# Side-chain replacements in a nanobody against a heme-binding protein

The target was a heme-binding protein from Gammaproteobacteria.

Target sequence: MAIEEVRYHVLEQDGRFEIRDYTAHVIAETLVQGRFEQVGNEAFPKLFRYISGDNRSRAKLAMTAPVVQQQAQGNWAVSFIMPATQSLETLPDPEDNKVVLRKVPARRMAAVRYPGFWDKKGYLRYKNELEAWIQAKGLATVGDPIWARYNSPFTPWFLRRNEILVPVEG

Starting nanobody, numbered sequentially rather than by an antibody scheme: QVQLVESGGGLVQVGGSLRLSCVVSGSIDGLFLLGWYRQAPGKRREMVADISSDGSANYAGSVKGRFTISRDNAKKTSYLQMNNVKPEDTGVYYCRLAGFGDYWGQGTQVTVSS

Modelled complex:
């Protein structure tokens, strides 16, 4: 089953590292407290129920990739990216008041792609590598790192696409 | 490969109890939702209950207070405990594992008789 992915174009590529311009898009987002590795499990049901009909229109929306996680105000923000055919005006209101729709503006991000397990060790290793690469390029960061997961838990770890994204100034 | 195998279906009298089991051939942790759905004759398949990997459960209004979903991660098994069953609970019950993939069991028949 082909899954829609968030849209961007690549400005530079250096092995596993890229500079990308992401288009504006809409997310469904929930804030959860907890450990890095666990918060996705709490957030995912809320977001999945929203796209499965837990909304004012009982509409079913396609799931897209990636599922993203980012630190936000002492909590974790976990988000689904809404299909590119949808806008804030066309999306149904969530029934769960812990799910919020919001627009993310177009932005430039540095990215690193890596395989492997969904754990904090891998996140920190590749976040540190990406941050060092950004510094070596002379770019300024303008936002917190984003952890992006593209696959189901049944995808073998060596086939997984995981990414760290860091907003950078353009 | 992910496989879901349901068991525990059968005939049950009104007001009785039945426990359904779903064994998952794979990891049951991560970004997915494990649930039970049912389809009565001539009706659409509907959600009955779902449970996240941290144990958080959600129920359809029609079964709230009568059915309980649970999971045993060590046995890779989801359970649906059906108490005080009613004639409208009759149908084929399906285990579902949903997320980036969408996986269904073959279904198990539950028939509620008076």
């Amino acid at each position: 089953m082909a899954i829609e992915e968030v849209r961007y174009h690549v400005l530079e590529q250096d092995g596993r590292f890229e500079i990308r311009d992401y288009t504006a898009h809409v997310i469904a987002e929930t804030l959860v407290q907890g450990r890095f590795e666990q918060v996705g499990n709490e957030a995912f049901p809320k977001l999945f129920r929203y796209i499965s009909g837990d909304n004012r229109s009982r509409a079913k929306l396609a799931m897209t990739a990636p599922v993203v996680q980012q630190q936000a105000q002492g909590n974790w923000a976990v988000s689904f990216i809404m299909p590119a055919t949808q806008s804030l005006e066309t999306l149904p209101d969530p029934e769960d008041n812990k799910v919020v729709l919001r627009k993310v503006p177009a932005r430039r991000m540095a990215a690193v792609r890596y395989p492997g397990f969904w754990d904090k060790k891998g996140y920190l290793r590749y976040k540190n590598e990406l941050e060092a690469w950004i510094q070596a390029k002379g770019l300024a960061t303008v936002g917190d790192p984003i952890w992006a997961r593209y696959n189901s838990p049944f995808t073998p770890w060596f086939l997984r696409r995981n990414e760290i994204l860091v907003p950078v100034e353009g | 490969q992910v496989q879901l195998v349901e068991s525990g279906g059968g005939l049950v009298q009104v007001g009785g109890s039945l426990r359904l089991s779903c064994v998952v051939s794979g990891s049951i942790d991560g970004l997915f939702l494990l649930g039970w759905y049912r389809q009565a004759p001539g009706k659409r398949r509907e959600m009955v209950a779902d449970i996240s990997s941290d144990g958080s459960a959600n129920y359809a209004g029609s079964v709230k207070g009568r059915f309980t979903i649970s999971r045993d991660n060590a046995k890779k098994t989801s359970y649906l405990q059906m108490n005080n069953v009613k004639p409208e609970d009759t149908g084929v019950y399906y285990c579902r594992l949903a997320g980036f993939g969408d996986y269904w069991g073959q279904g198990t028949q539950v028939t509620v008789s008076s």

All structures and outcomes described here were computed predictions, and none was tested by experiment.

## CDR1 and the neighboring CDR3 loop

The first variant changed binder Gly30 to Leu and Gly99 to Pro. In predicted binding, this was a large step backward from the starting design, which remained the template, the best design so far. Gly30 had lightly brushed target Asn41 and Pro153, and Gly99 had grazed target Phe44, Phe48 and Met63. The variant could not be placed reliably on the target. Glycine fits tight spaces and unusual backbone angles, so either replacement may have distorted its loop.

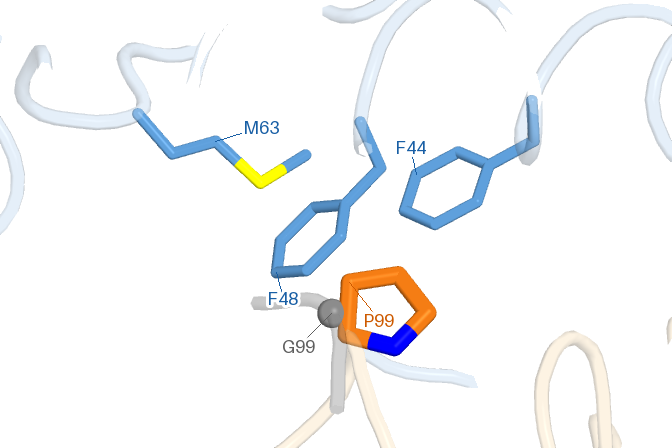
Binder Gly99 to Pro, overlaid on the template's pose, with the old residue in gray, the new one in orange and target Phe44, Phe48 and Met63 in blue. Dashes in these pictures mark polar contacts in a single prediction; the text goes by what most predictions agree on, which may be fewer bonds.

The variant changing binder Phe32 to Met was expected to bind far more weakly than the template. The phenyl ring had rested against target Pro153, and without it no dependable binding position emerged. Aromatic rings stack well on proline, and a flexible methionine probably could not supply the same flat surface.

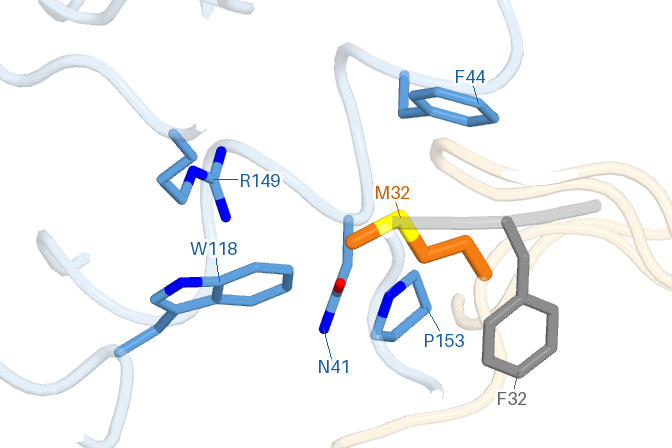
Binder Phe32 to Met, with target Asn41, Phe44, Trp118, Arg149 and Pro153.

## CDR2 opposite target Glu42

With binder Asp54 changed to Lys, the modelled hold on the target was much weaker. Asp54 had sat near target Glu42, bringing like charges together, so a positive side chain might have seemed a natural remedy. Yet the variant had no trustworthy pose, and the contacts did not explain why.

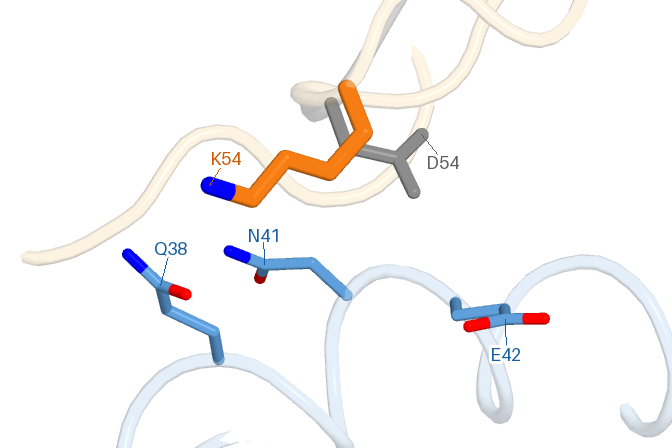
Binder Asp54 to Lys, with target Gln38, Asn41 and Glu42.

Changing binder Asp54 to Ser was an improvement over the template in predicted binding. Serine lay against target Glu42 without bringing a negative charge. Elsewhere, binder Leu31 gained contact with target Asn41, and binder Arg96 with target Phe48. Taken with the lysine result, this suggested that the repulsion was best relieved by a small, neutral side chain. The Ser54 variant became the template.

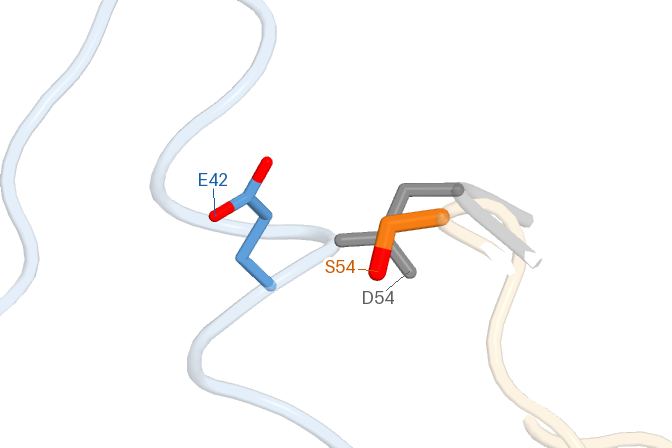
Binder Asp54 to Ser, with target Glu42.

The variant changing binder Ser54 to Phe was predicted to show much weaker binding than the template. Where serine had touched target Glu42, the ring met target Gly40, Asn41, Phe44, Trp118 and Arg149, and the nanobody shifted. New contacts appeared, including a backbone hydrogen bond between binder Gly30 and target Ser152. However, binder Asp29 lost its backbone hydrogen bond to target Pro153 and its salt bridge to target Arg160, and binder Val2 left target Phe154. Accommodating the bulky ring apparently cost more than its new packing returned.

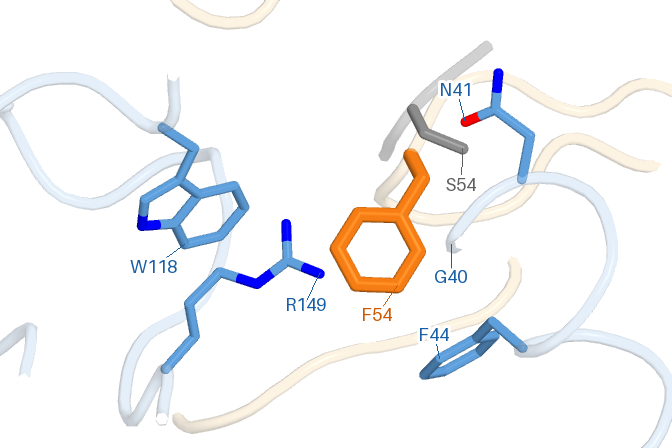
Binder Ser54 to Phe, with the template overlaid on the new pose, beside target Gly40, Asn41, Phe44, Trp118 and Arg149.

## The target helix and the site around CDR3

When binder Asp50 was changed to Gln and Arg96 to Met, the computed hold on the target weakened greatly. Asp50 in CDR2 had formed a salt bridge with target Arg49, while Arg96 in CDR3 had leaned on the adjacent helix residue, target Phe48. No credible complex was obtained afterward. Losing the salt bridge was a plausible cause, since glutamine has no charge, but the two replacements were not tested separately.

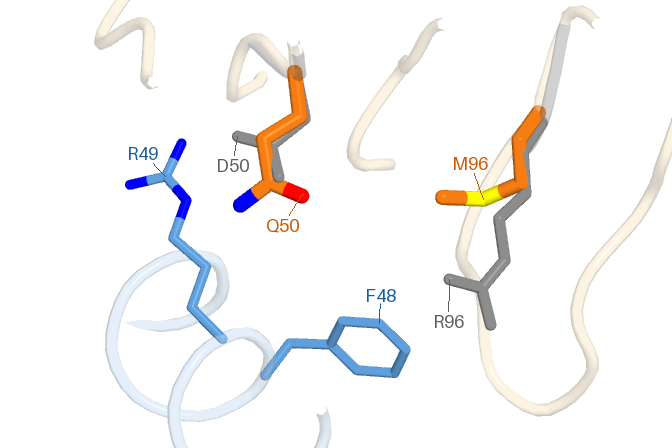
Binder Asp50 to Gln and Arg96 to Met, overlaid on the template's pose, with target Phe48 and Arg49.

Changing binder Phe100 to Tyr, in CDR3, was neither a gain nor a loss in predicted binding. Both rings nestled among target Ile3, Met63, Thr64, Ala65, Val67, Tyr150, Asn151 and Ser152. Tyrosine added hydrogen bonds to the backbone of target Thr64, Val67 and Arg149, while binder Arg96 lost contact with target Phe48. A hydroxyl must shed water to be buried, and the new bonds may only have offset such costs. The template kept Phe100.

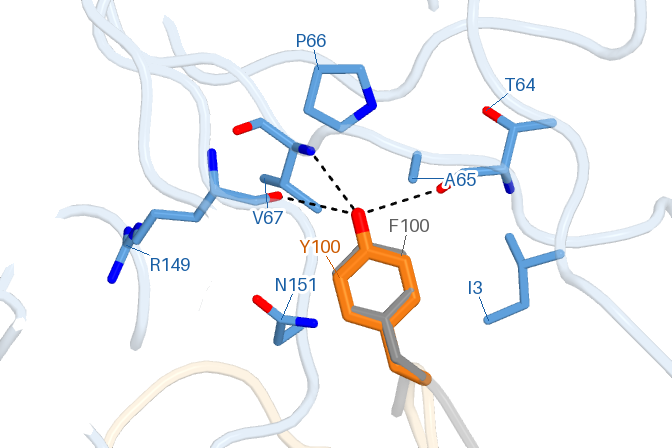
Binder Phe100 to Tyr, with target Ile3, Thr64, Ala65, Pro66, Val67, Arg149 and Asn151.

## The hydrophobic stretch of CDR1

The variant changing binder Gly30 to Leu and Phe32 to Leu was expected to bind far less well than the template. Gly30 had skimmed target Asn41 and Trp118, and Phe32 had lain on target Pro153. The variant's placement was too uncertain to assign new contacts. Crowding at position 30 and loss of the ring at position 32 both fitted the earlier results, and either could have been responsible.

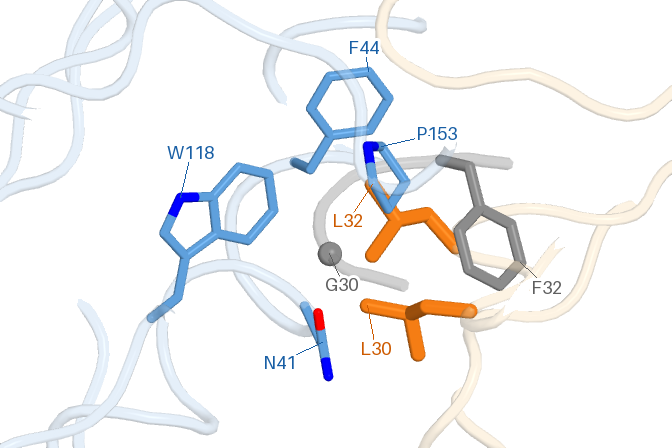
Binder Gly30 to Leu and Phe32 to Leu, with target Asn41, Phe44, Trp118 and Pro153.

With binder Leu31 changed to Ser and Ser53 to His, the predicted grip on the target was far weaker. Leu31 had occupied a patch formed by target Gly40, Asn41, Phe44, Val67 and Arg149, whereas Ser53 in CDR2 had only just reached target Asn41. No reliable arrangement remained. A small, polar serine probably could not cover the nonpolar surface that leucine had, although the larger histidine may also have interfered.

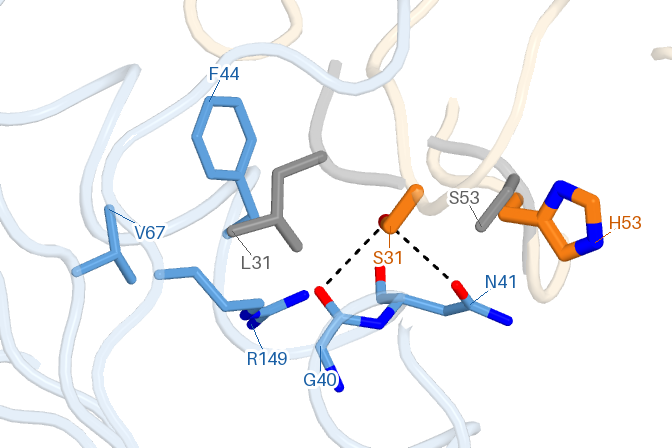
Binder Leu31 to Ser and Ser53 to His, with target Gly40, Asn41, Phe44, Val67 and Arg149.

Changing binder Leu33 to Pro was a step backward in modelled binding. Leucine had pressed against Phe44 and Pro45 of the target helix. The variant adopted a different pose, in which proline met target Phe154 instead. Proline has less reach than leucine and constrains the backbone, which may have dislodged this end of CDR1 from the helix.

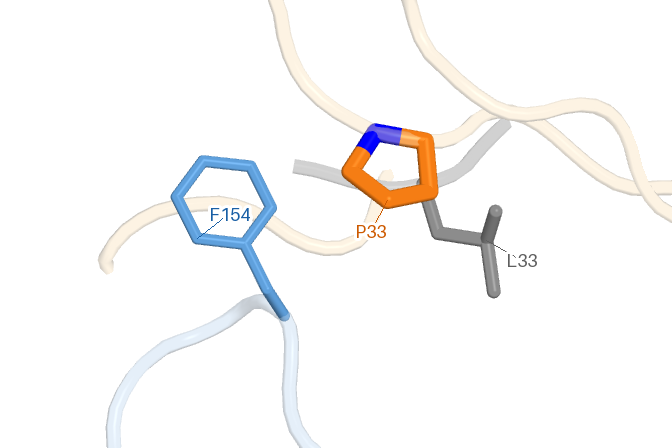
Binder Leu33 to Pro, with the template overlaid on the new pose, beside target Phe154.

The variant changing binder Leu31 to Val was predicted to bind much more weakly than the template. Leucine had reached into the patch around target Phe44 and Val67, but valine gave no well-defined complex. Because valine is also hydrophobic, though shorter and branched closer to the backbone, the result suggested that this site required length and shape as well as nonpolar character.

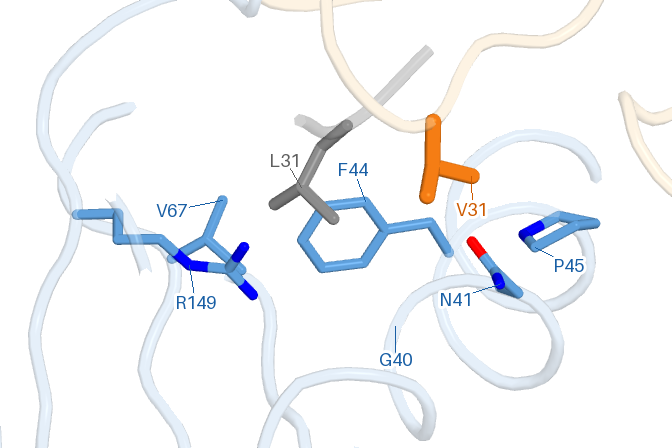
Binder Leu31 to Val, with target Gly40, Asn41, Phe44, Pro45, Val67 and Arg149.

## CDR2 and position 100 of CDR3

When binder Ser52 was changed to Gly and Phe100 to Trp, the modelled hold on the target was much weaker. Ser52 had sat against target Pro45, which glycine scarcely reached. Tryptophan kept the neighbors of phenylalanine except target Thr64, and binder Leu31 lost contact with target Val67. The larger ring may have displaced Leu31, or glycine may have loosened CDR2; the variant could not distinguish these effects.

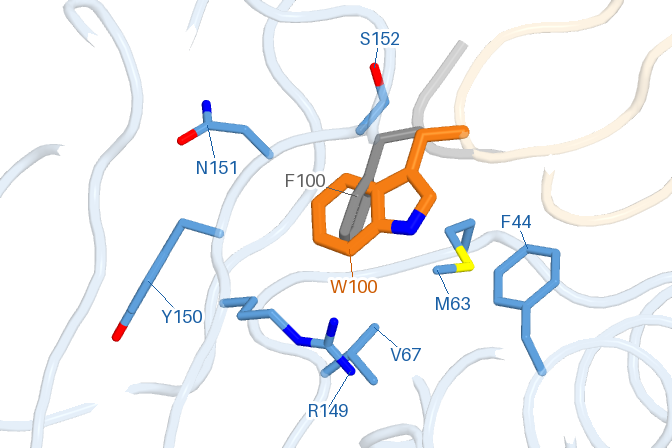
Binder Phe100 to Trp, with target Phe44, Met63, Val67 and Arg149 through Ser152.

Changing binder Ser54 to Thr and Phe100 to Met improved on the template in predicted binding. Position 54 exchanged its contact with target Glu42 for one with target Asn41. Met100 retained target Ile3, Met63, Ala65, Val67, Tyr150 and Asn151 as neighbors but gave up Thr64 and Ser152, and binder Val24 gained contact with target Phe154. Threonine kept position 54 small and neutral, while flexible methionine may have fitted its site more easily than a ring. Neither could be credited from this variant alone, and both passed into the new template.

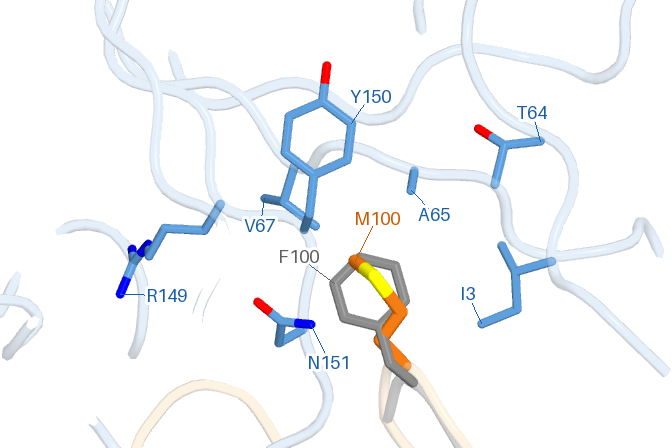
Binder Phe100 to Met, with target Ile3, Thr64, Ala65, Val67 and Arg149 through Asn151.

The variant changing binder Ile51 to Met and Ser53 to Thr was expected to show weaker binding than this template. Neither residue at position 51 made a lasting contact with the target, and both at position 53 merely grazed target Asn41. Binder Ser56 even gained a hydrogen bond to target Arg49, so the contacts did not account for the decline.

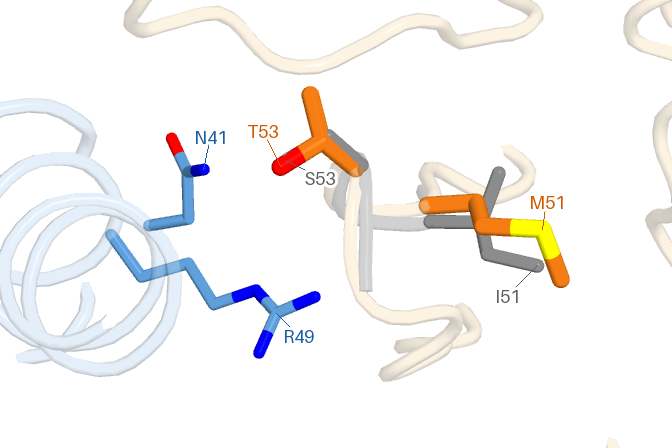
Binder Ile51 to Met and Ser53 to Thr, with target Asn41 and Arg49.

With binder Met100 changed back to Phe, the computed hold on the target was weaker. The ring touched everything methionine had, along with target Pro66 and Ser152. Since Thr54 stayed in place, this comparison isolated position 100 and favored methionine in that setting. An adaptable fit seemed to matter more than the breadth of contact, and the template kept Met100.

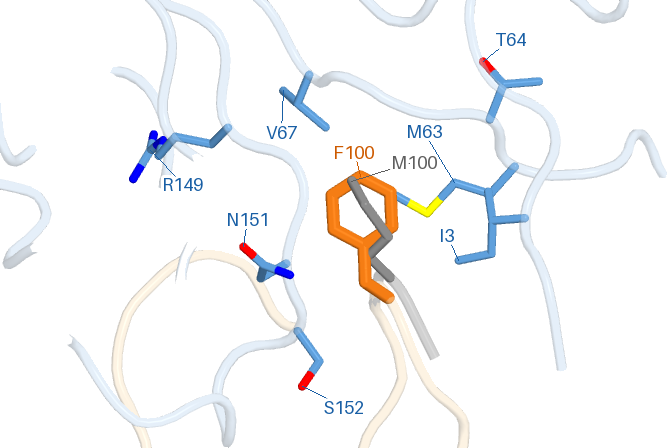
Binder Met100 to Phe, with target Ile3, Met63, Thr64, Val67, Arg149, Asn151 and Ser152.

## CDR1 opposite target Arg160

Changing binder Asp29 to Trp was a large step backward in predicted binding. Asp29 had formed a salt bridge with target Arg160 and a hydrogen bond from its own backbone to that of target Pro153. The variant could not be positioned with confidence. Tryptophan removed the negative charge, and its bulk may also have pushed the backbones apart.

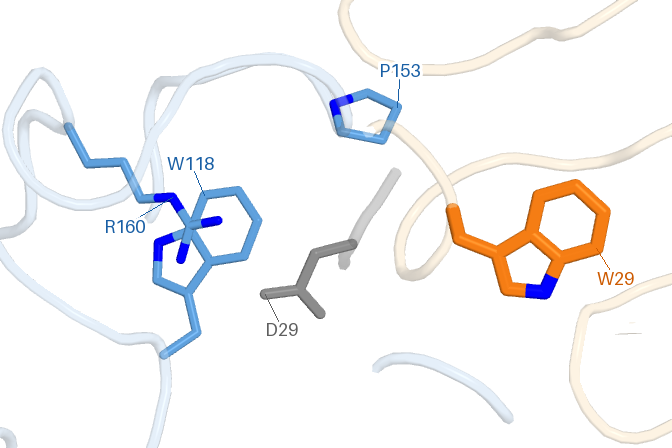
Binder Asp29 to Trp, overlaid on the template's pose, with target Trp118, Pro153 and Arg160.

## The interface as a whole

The best design carried two replacements, Asp54 to Thr (by way of Ser) and Phe100 to Met. It was predicted to bind far better than the starting nanobody, and its interface was modelled with confidence.

Final sequence: QVQLVESGGGLVQVGGSLRLSCVVSGSIDGLFLLGWYRQAPGKRREMVADISSTGSANYAGSVKGRFTISRDNAKKTSYLQMNNVKPEDTGVYYCRLAGMGDYWGQGTQVTVSS

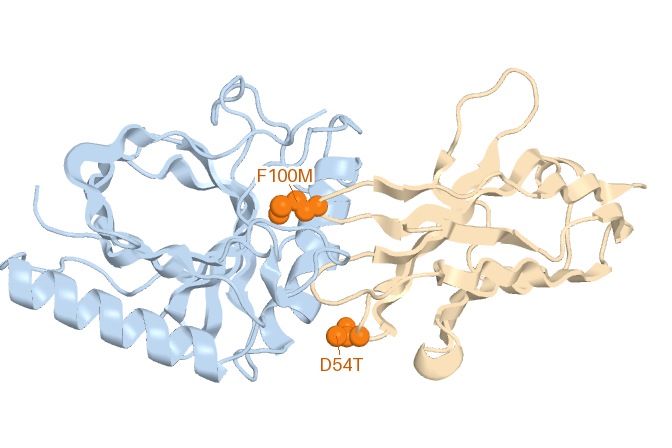
The final complex, with the target in pale blue, the binder in pale orange and the replaced side chains, Thr54 and Met100, as orange spheres.

The predictions favored a binder that preserved its CDR1 contacts: an acidic residue at position 29 for target Arg160, leucine at 31 for target Phe44 and Val67, an aromatic ring at 32 for target Pro153, and leucine at 33 for the target helix. The best design also kept the salt bridge from binder Asp50 to target Arg49 and the packing of binder Arg96 and Ala98 against target Phe48. Binder Val2, Val24, Ile28, Leu97 and Tyr103 surrounded target Phe154, although these positions were never varied.

At binder position 54, near target Asn41 and Glu42, the predictions favored a small, neutral, polar side chain over a charged or bulky one. At position 100, beside target Met63, Val67 and Tyr150, they favored flexible, hydrophobic methionine over phenylalanine, and adding a hydroxyl to the ring brought no gain. They argued against shortening binder Leu31, removing the ring at 32, or placing proline at 33 or tryptophan at 29. Replacing binder Gly30, Asp50, Ser52, Arg96 or Gly99 also looked risky, though each was changed only alongside another residue. Additional contacts alone were a poor guide to predicted binding.